The target was a bacterial tRNA-specific adenosine deaminase.

Target sequence: MLPSEDEEFMRLALAQARLAGQAGEVPVGCVIVSEGQVIAGGYNRPISRQDPTAHAEIEALRAAGRILGNYRLGGCTLYVTLEPCAMCTGAMVHARIARLVYGAADPKAGAAGSVFELARSPALNHRIDVSGGVLAGECRELLQGFFRERR

Starting minibinder: DEEEELEEYFEDLFRKFSPEEAAILFFQFMDELVDRLEELRESGEDEEEIERIRKRMLRIFRAFTRVYMEEMRARAQ

The predicted pose of the binder on its target:
């Protein structure tokens, strides 16, 4: 049985996450896909950028906007290895991201269903289609391995 | 056409690497291209030229995605 496109795109997000981990950053990675085509990637780098907003999703959203020449990213799917926080989910709503696919749930800070429900909130002027759990075990193990080695 | 030839050239290039190696190179290259595009916009470069460069960049991105997906699917068989 062939893996889904969501799984293959999540493997690219995992590759981005490993770059973050290799750089000493919490290993979260993101890719953005438009019309079946990867158009942007990003990985967590708040330490190296000295920027508290430099999450994988924010880096990828900025790159996608630059490539498309538009801050509205309608029709795009965002793949991220960890359920996005409130900051990143809000950024996706502003960008009009059509679909969010995440790997591991974040029970402490997740804003796409765990702690908050911002991605699908009827109170906002845009709702995102959400799929979670794609390669969740691999995504979670990467995070856990990172923290084990840095105790 | 010329854009299709560019796409085929980069497809052949990406096939020379494992999918993992190609992804690393692709995202490094993507970062450099995005920075270059921004430099051209900030320098006041002609918008028609910027659009031409952007379209070529998207062709390279499509070449990577196609090769990556083909090779990952073949691996799963």
């Amino acid at each position: 049985m062939l893996p889904s496109e969501d799984e293959e795109f999540m493997r690219l997000a995992l590759a981005q996450a490993r770059l973050a981990g290799q750089a000493g950053e919490v290993p979260v990675g993101c890719v953005i896909v438009s019309e079946g085509q990867v158009i942007a990637g990003g990985y967590n780098r708040p330490i190296s950028r000295q920027d508290p907003t430099a999450h994988a999703e924010i880096e990828a959203l900025r790159a996608a906007g630059r490539i498309l020449g538009n801050y509205r990213l309608g029709g795009c799917t965002l793949y991220v290895t960890l359920e996005p926080c409130a900051m990143c989910t809000g950024a996706m709503v502003h960008a009009r991201i059509a679909r969010l696919v995440y790997g591991a749930a974040d029970p402490k800070a997740g804003a796409a269903g765990s702690v908050f429900e911002l991605a699908r909130s009827p109170a906002l002027n845009h709702r995102i289609d959400v799929s979670g759990g794609v390669l969740a075990g691999e995504c979670r193990e990467l995070l856990q391995g990172f923290f084990r080695e840095r105790r | 056409d010329e854009e299709e030839e560019l796409e085929e050239y980069f497809e052949d290039l990406f096939r020379k690497f494992s999918p993992e190696e190609a992804a690393i190179l692709f995202f490094q290259f993507m970062d450099e291209l995005v920075d270059r595009l921004e430099e051209l916009r900030e320098s006041g470069e002609d918008e028609e030229e910027i659009e031409r460069i952007r379209k070529r960049m998207l062709r390279i991105f499509r070449a990577f995605t196609r090769v990556y997906m083909e090779e990952m699917r073949a691996r799963a068989q």

None of these binders was made or assayed; every structure and outcome is a computed prediction.

## Mutant 1: positions 23 and 68

Changing binder alanine 23 to proline and tyrosine 68 to glutamate gave a mutant far inferior by the score. Ala23, in helix 2, had grazed target Leu12, while Tyr68, in helix 3, had rested against target Glu8 and Leu12. The mutant could not be placed reliably. Proline may have disturbed the helix, or glutamate may have been repelled by Glu8.

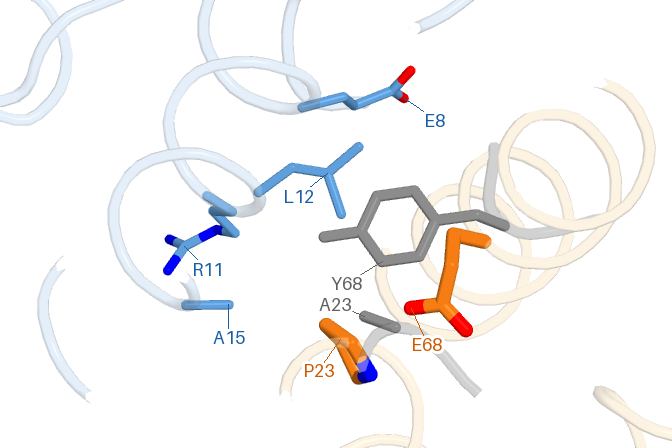
Tyrosine 68 to glutamate and alanine 23 to proline near target Glu8 and Leu12, with old side chains gray, new ones orange and target residues blue. Dashes in these pictures mark polar contacts in a single prediction; a bond that most other predictions lack is treated as absent in the text.

## Mutant 2: positions 54 and 62

Arginine 54 to serine with arginine 62 to leucine was far inferior to the parent sequence. These helix 3 arginines had lain against target Ile67 and Gln37, respectively, and no dependable binding arrangement emerged without them. Losing their reach, or two positive charges from an acidic binder, may have been responsible.

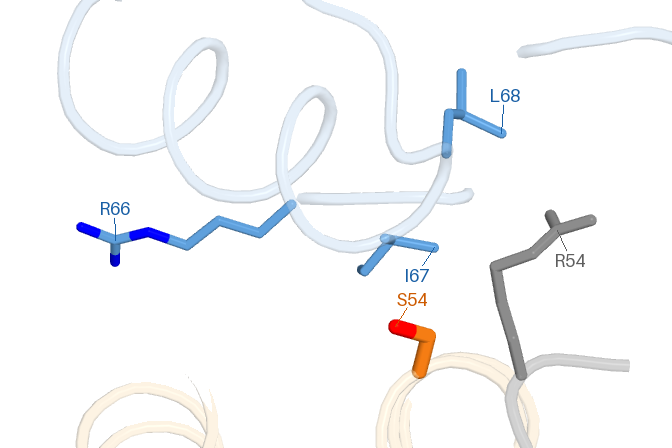
Arginine 54 to serine beside target Arg66, Ile67 and Leu68.

## Mutant 3: positions 23 and 72

With alanine 23 to glycine and methionine 72 to leucine, the score marked the mutant as inferior. Gly23 still brushed target Leu12, and Leu72 in helix 3 met target Glu8 as methionine had. The contacts did not explain the drop, although glycine tends to destabilize helices.

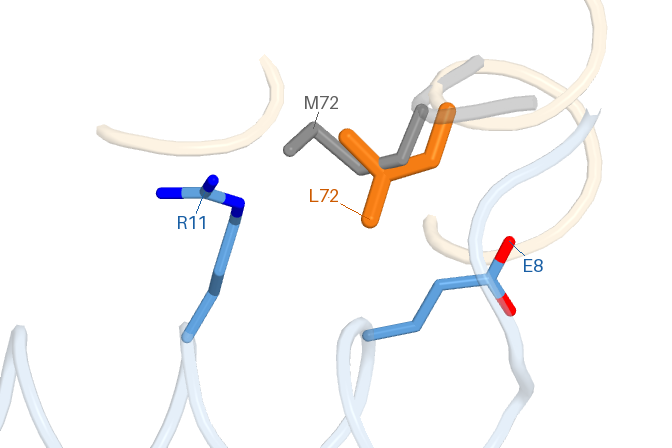
Methionine 72 to leucine beside target Glu8 and Arg11.

## Mutant 4: positions 24 and 65

Isoleucine 24 to valine with threonine 65 to asparagine was superior by the score and became the parent sequence. In helix 2, Val24 touched target Leu19, where isoleucine had found no steady partner. In helix 3, Asn65 gave up threonine's contact with target Phe9 but kept the one with Gln37 and the hydrogen bond to the backbone of Val38.

The binder also shifted. Its Glu20, Ala23 and Phe27 settled against target Ala15, Leu12 and Ala40, respectively. Meanwhile, binder Met30 left target Ala40, Arg54 left target Ile67, and Arg41 lost its hydrogen bond to the backbone of target Arg66. The new seating may have brought the gain, but neither mutation could be credited alone.

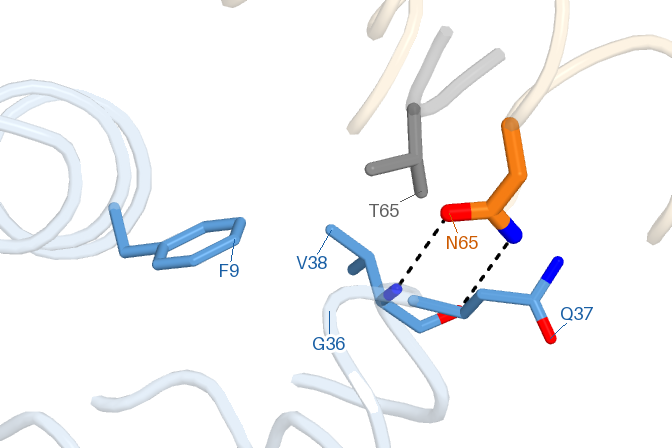
Threonine 65 to asparagine beside target Phe9, Gln37 and Val38.

## Mutant 5: positions 35 and 65

The pairing of aspartate 35 to glutamine and asparagine 65 to leucine proved far inferior, and its position on the target was uncertain. Asp35 in helix 2 had formed a salt bridge with target Arg66, and Asn65 had bonded to the backbone of target Val38. Glutamine lacks the charge and a leucine side chain cannot hydrogen-bond, so two polar anchors were probably lost together.

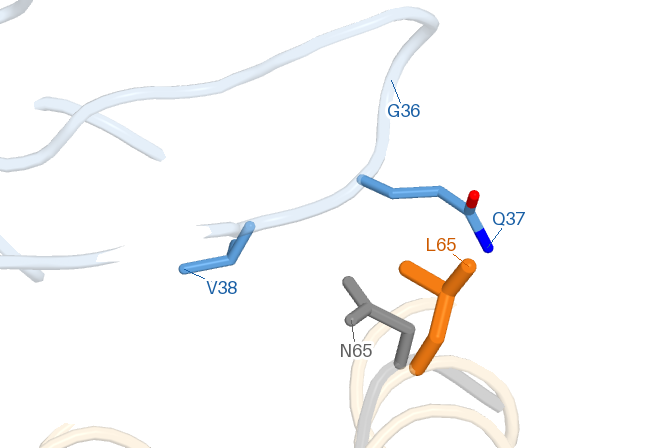
Asparagine 65 to leucine, overlaid on the parent's pose, near target Gln37 and Val38.

## Mutant 6: positions 30 and 65

Methionine 30 to leucine plus asparagine 65 to tyrosine also scored as far inferior. Met30 in helix 2 had leaned on target Ile67, and Asn65 had sat against the strand carrying target Gln37 and Val38. No trustworthy complex was predicted. Tyrosine may have been too large for that close approach, though branched leucine could also have fitted poorly.

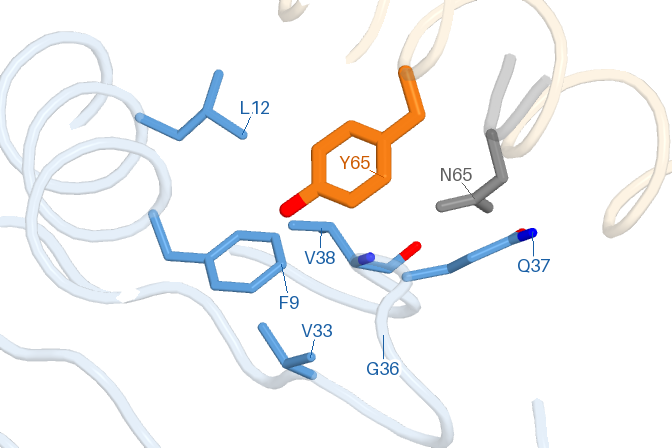
Asparagine 65 to tyrosine near target Phe9, Gln37 and Val38.

## Mutant 7: positions 27 and 37

A mutant carrying phenylalanine 27 to leucine and leucine 37 to isoleucine, both in helix 2, was far inferior by the score. Phe27 had reached target Gln16, Val31, Val38, Ala40 and Gly41; leucine lost both valines, suggesting an underfilled hydrophobic site. Binder position 37 had no steady contact either way. Despite small gains elsewhere, the salt bridges from binder Asp35 to target Arg66 and binder Arg75 to target Glu8 disappeared.

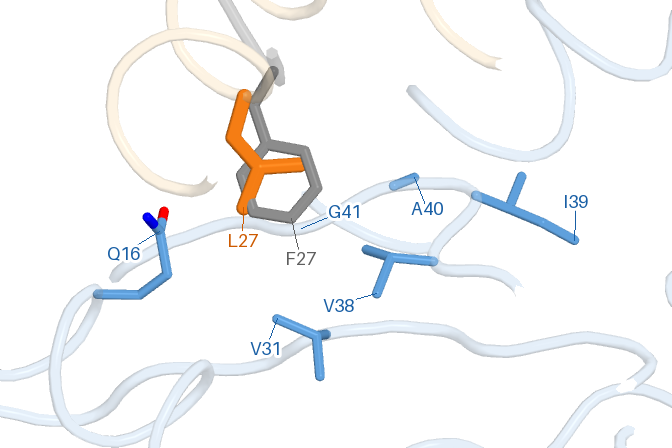
Phenylalanine 27 to leucine among target Gln16, Val31, Val38, Ala40 and Gly41.

## Mutant 8: positions 64 and 65

Mutating phenylalanine 64 to tryptophan and asparagine 65 to histidine left the binder far inferior to the parent sequence. Both original helix 3 residues had engaged target Val38, one by nonpolar contact and the other through its backbone. The mutant's placement was unreliable, possibly because the larger rings crowded the strand.

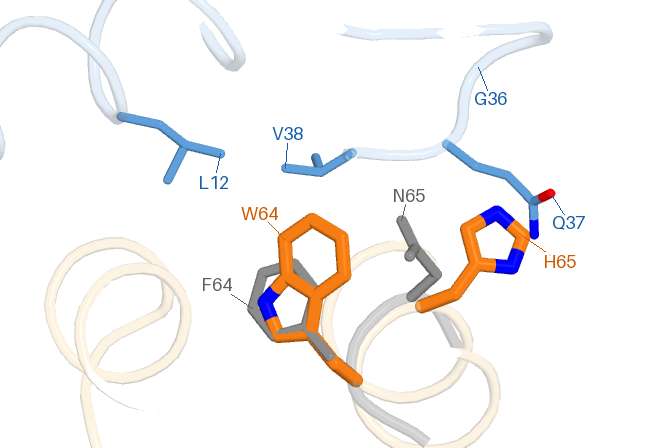
Asparagine 65 to histidine and phenylalanine 64 to tryptophan, overlaid on the parent's pose, near target Leu12, Gln37 and Val38.

## Mutant 9: positions 27 and 38

Phenylalanine 27 to leucine, this time with glutamate 38 to aspartate, was far inferior by the score. Leu27 again missed target Val31 and Val38. Binder Asp38, in helix 2, preserved the salt bridge to target Arg66, although binder Asp35 lost its own. The repeated pattern pointed toward the missing aromatic ring.

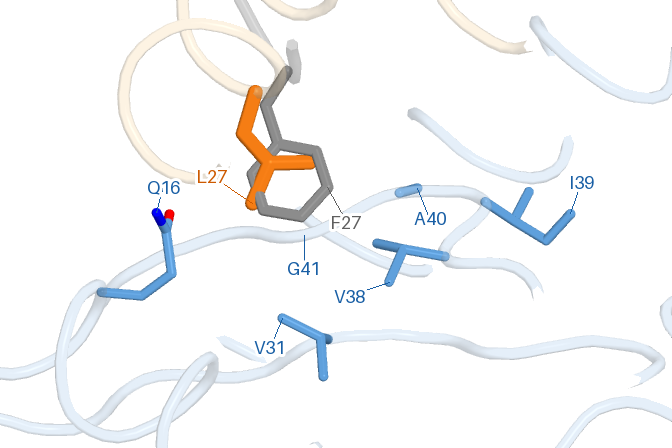
Phenylalanine 27 to leucine beside target Val31, Val38 and Ala40.

## Mutant 10: positions 26 and 76

For phenylalanine 26 to glutamate with alanine 76 to glutamate, the score indicated a far inferior mutant. Phe26 in helix 2 had covered target Val38, whereas Ala76 at the end of helix 3 had only skimmed target Leu2. No convincing pose was found. A charge against the nonpolar valine seemed the likelier cause.

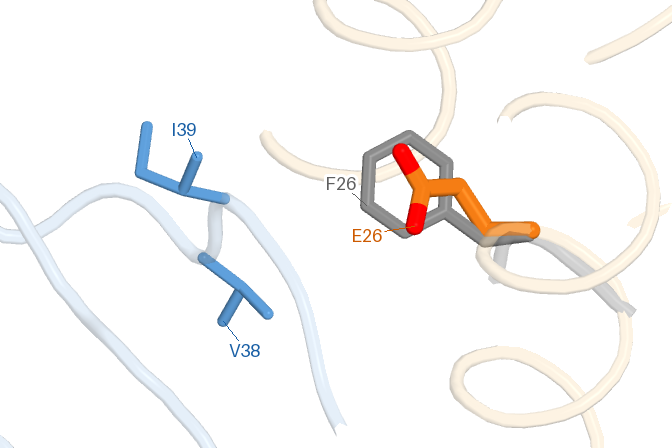
Phenylalanine 26 to glutamate, overlaid on the parent's pose, near target Val38 and Ile39.

## Mutant 11: positions 34 and 61

Valine 34 to isoleucine with phenylalanine 61 to leucine was about level with the parent sequence, which was retained. In helix 2, the larger Ile34 added target Ala63 to its contacts with Arg66 and Ile67. In helix 3, Leu61 kept target Ile39 but lost Gln37. Elsewhere, binder Met57 gained target Ile67, while binder Tyr68 lost its hydrogen bond to the backbone of target Glu8. Such gains and losses may have cancelled.

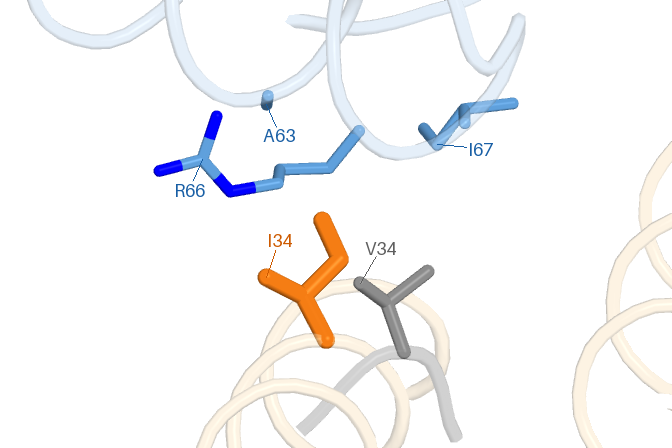
Valine 34 to isoleucine beside target Ala63, Arg66 and Ile67.

## Mutant 12: positions 68 and 75

The score hardly moved with tyrosine 68 to histidine and arginine 75 to histidine, and neither was kept. His68 still lay against target Phe9 and Leu12, but lost Val38 and the hydrogen bond to the Glu8 backbone. His75, late in helix 3, replaced the salt bridge to target Glu8 with a hydrogen bond and close contact. A smaller ring at 68 and a polar partner for Glu8 apparently sufficed.

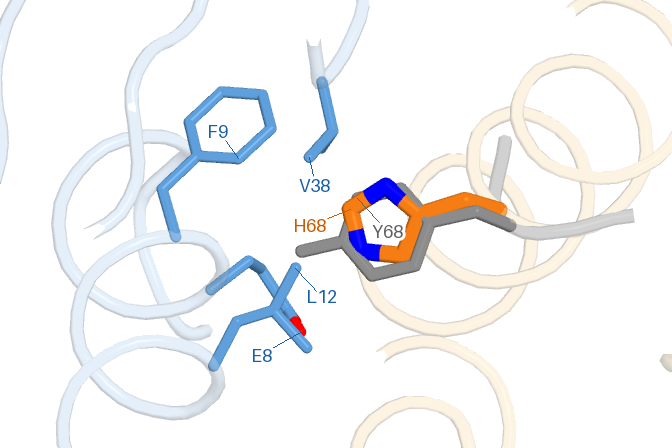
Tyrosine 68 to histidine beside target Glu8, Phe9, Leu12 and Val38.

## Mutant 13: positions 23 and 72

Alanine 23 to serine with methionine 72 to leucine yielded a superior mutant by the score, and it became the parent sequence. Ser23 stayed against target Leu12, while Leu72 kept target Glu8 and lost Glu5. New contacts joined binder Glu20 to target Arg11, binder Glu38 to target Arg66, and binder Asn65 to target Val38, suggesting a closer fit overall. Leu72 had also appeared in the inferior mutant 3, but both its partner mutation and its parent differed, so its contribution remained unresolved.

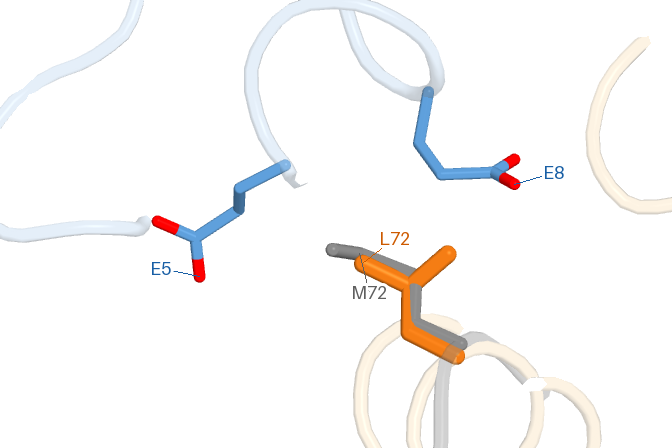
Methionine 72 to leucine beside target Glu5 and Glu8.

## Mutant 14: positions 27 and 30

Combining phenylalanine 27 to leucine with methionine 30 to isoleucine was far inferior by the score. Ile30 maintained the contact with target Ile67, but Leu27 once more fell short of target Val31 and Val38. Binder Asn65 and Tyr68 also lost their packing against that Val38. The same deficit with different partner mutations strengthened the case for phenylalanine.

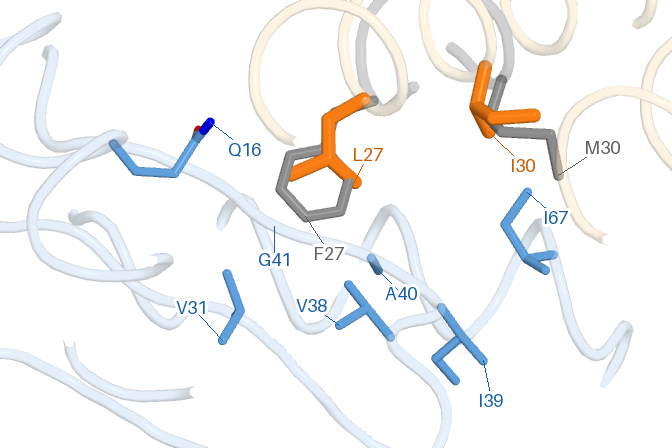
Phenylalanine 27 to leucine and methionine 30 to isoleucine near target Val31, Val38 and Ile67.

## Mutant 15: positions 34 and 37

Valine 34 to alanine with leucine 37 to isoleucine scored much like the parent sequence and was not carried forward. Ala34 still touched target Arg66 but no longer Ile67, and binder position 37 again had no lasting partner. This end of the interface appeared to tolerate less bulk, and Ile37 looked unlikely to have caused the decline in mutant 7.

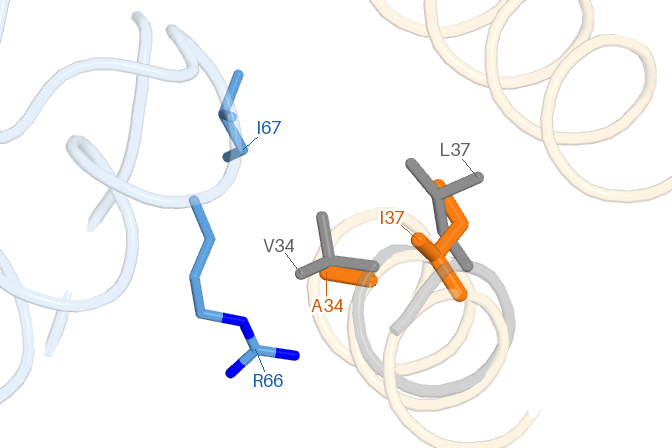
Valine 34 to alanine and leucine 37 to isoleucine near target Arg66 and Ile67.

## Mutant 16: positions 38 and 66

Glutamate 38 to aspartate and arginine 66 to lysine made little difference to the score, so the parent sequence stood. The shorter Asp38 lost its packing against target Arg66 but kept the salt bridge, suggesting that charge mattered more than length. The binder's own position 66, in helix 3, made no steady contact with either side chain. This result further implicated Leu27 in mutant 9.

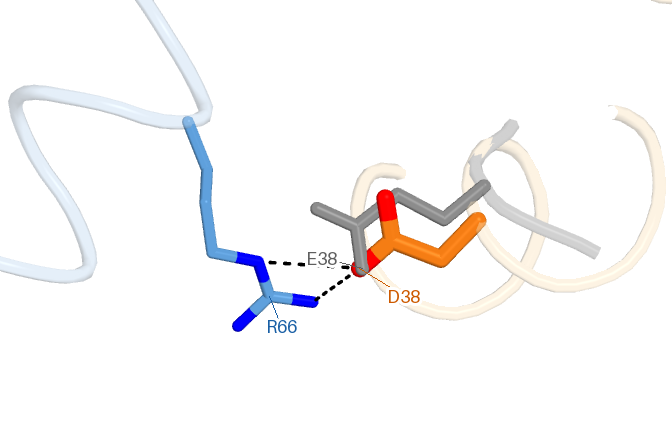
Glutamate 38 to aspartate beside target Arg66.

## Mutant 17: positions 23 and 38

By the score, serine 23 to lysine with glutamate 38 to tyrosine was far inferior. Ser23 had fitted against target Leu12, and Glu38 had paired with target Arg66. The mutant's pose was too uncertain to interpret. Lysine may have been too long and too charged for its site, while tyrosine could not form the salt bridge.

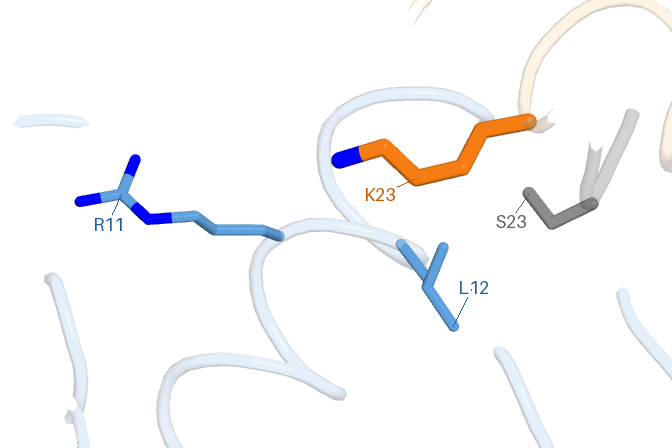
Serine 23 to lysine near target Arg11 and Leu12.

## Mutant 18: positions 23 and 64

Serine 23 to aspartate together with phenylalanine 64 to tyrosine came out far inferior to the parent sequence. The original residues had faced target Leu12 and Val38, respectively, and the mutant had no well-defined placement. Burying either a carboxylate or an added hydroxyl against these nonpolar side chains could have been costly.

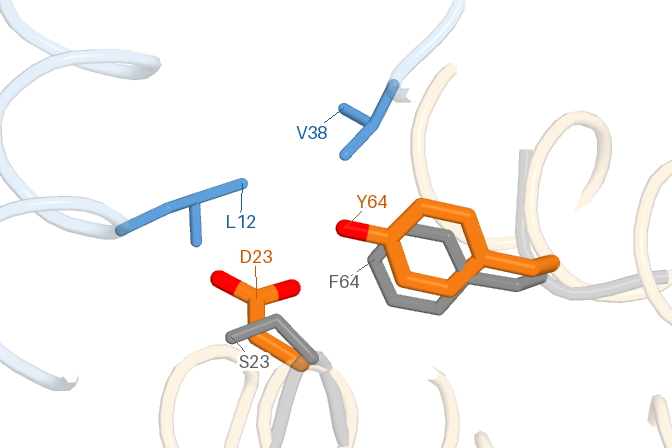
Serine 23 to aspartate and phenylalanine 64 to tyrosine, overlaid on the parent's pose, near target Leu12 and Val38.

## The final design

Mutant 13 was the best overall, far superior to the starting binder by the score and with a confidently predicted interface. It carried alanine 23 to serine, isoleucine 24 to valine, threonine 65 to asparagine and methionine 72 to leucine.

Final sequence: DEEEELEEYFEDLFRKFSPEEASVLFFQFMDELVDRLEELRESGEDEEEIERIRKRMLRIFRAFNRVYMEELRARAQ

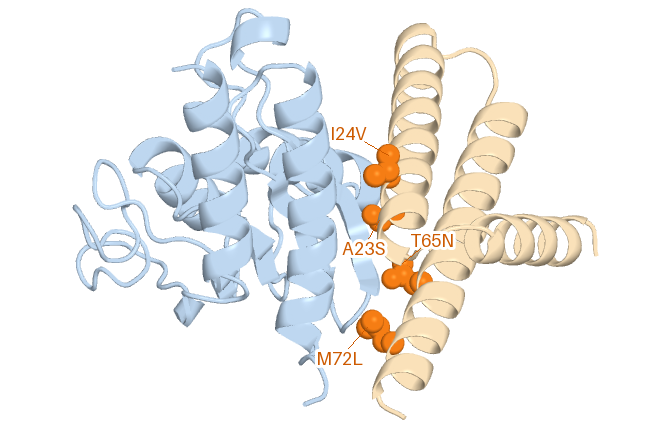
The whole final complex, with the target pale blue, the binder pale orange and side chains that differ from the start as orange spheres.

## What the target wanted

The predictions favored an aromatic cover over the target's strands around Val31 and Val38. Binder Phe27 had the strongest support, since every mutant with leucine there lost both valines and was far inferior. Binder Phe26 and Phe64 also met target Val38, and mutants making them charged, more polar or larger fared badly. Beside them, the predictions favored a compact hydrogen-bonding residue at 65 for the Val38 backbone: asparagine or threonine, rather than leucine, histidine or tyrosine.

Along the target's first helix, the preferred binder residues were a small serine or alanine at 23 against Leu12, valine at 24 against Leu19, and tyrosine or histidine at 68 over Phe9 and Leu12. Proline, glycine and charged residues at 23, and glutamate at 68, appeared only in inferior mutants.

At the edges, the predictions favored acidic binder residues at 35 and 38 facing target Arg66, and arginine or histidine at 75 facing target Glu8. Binder Met30, Val34 and Phe61 supplied nonpolar contact around target Ile39 and Ile67, with some freedom of size at 34 and 61. Because mutations always came in pairs, these preferences remained inferences, but the patterns to avoid were a smaller side chain at 27, bulk at 65, and charge against target Leu12 or Val38.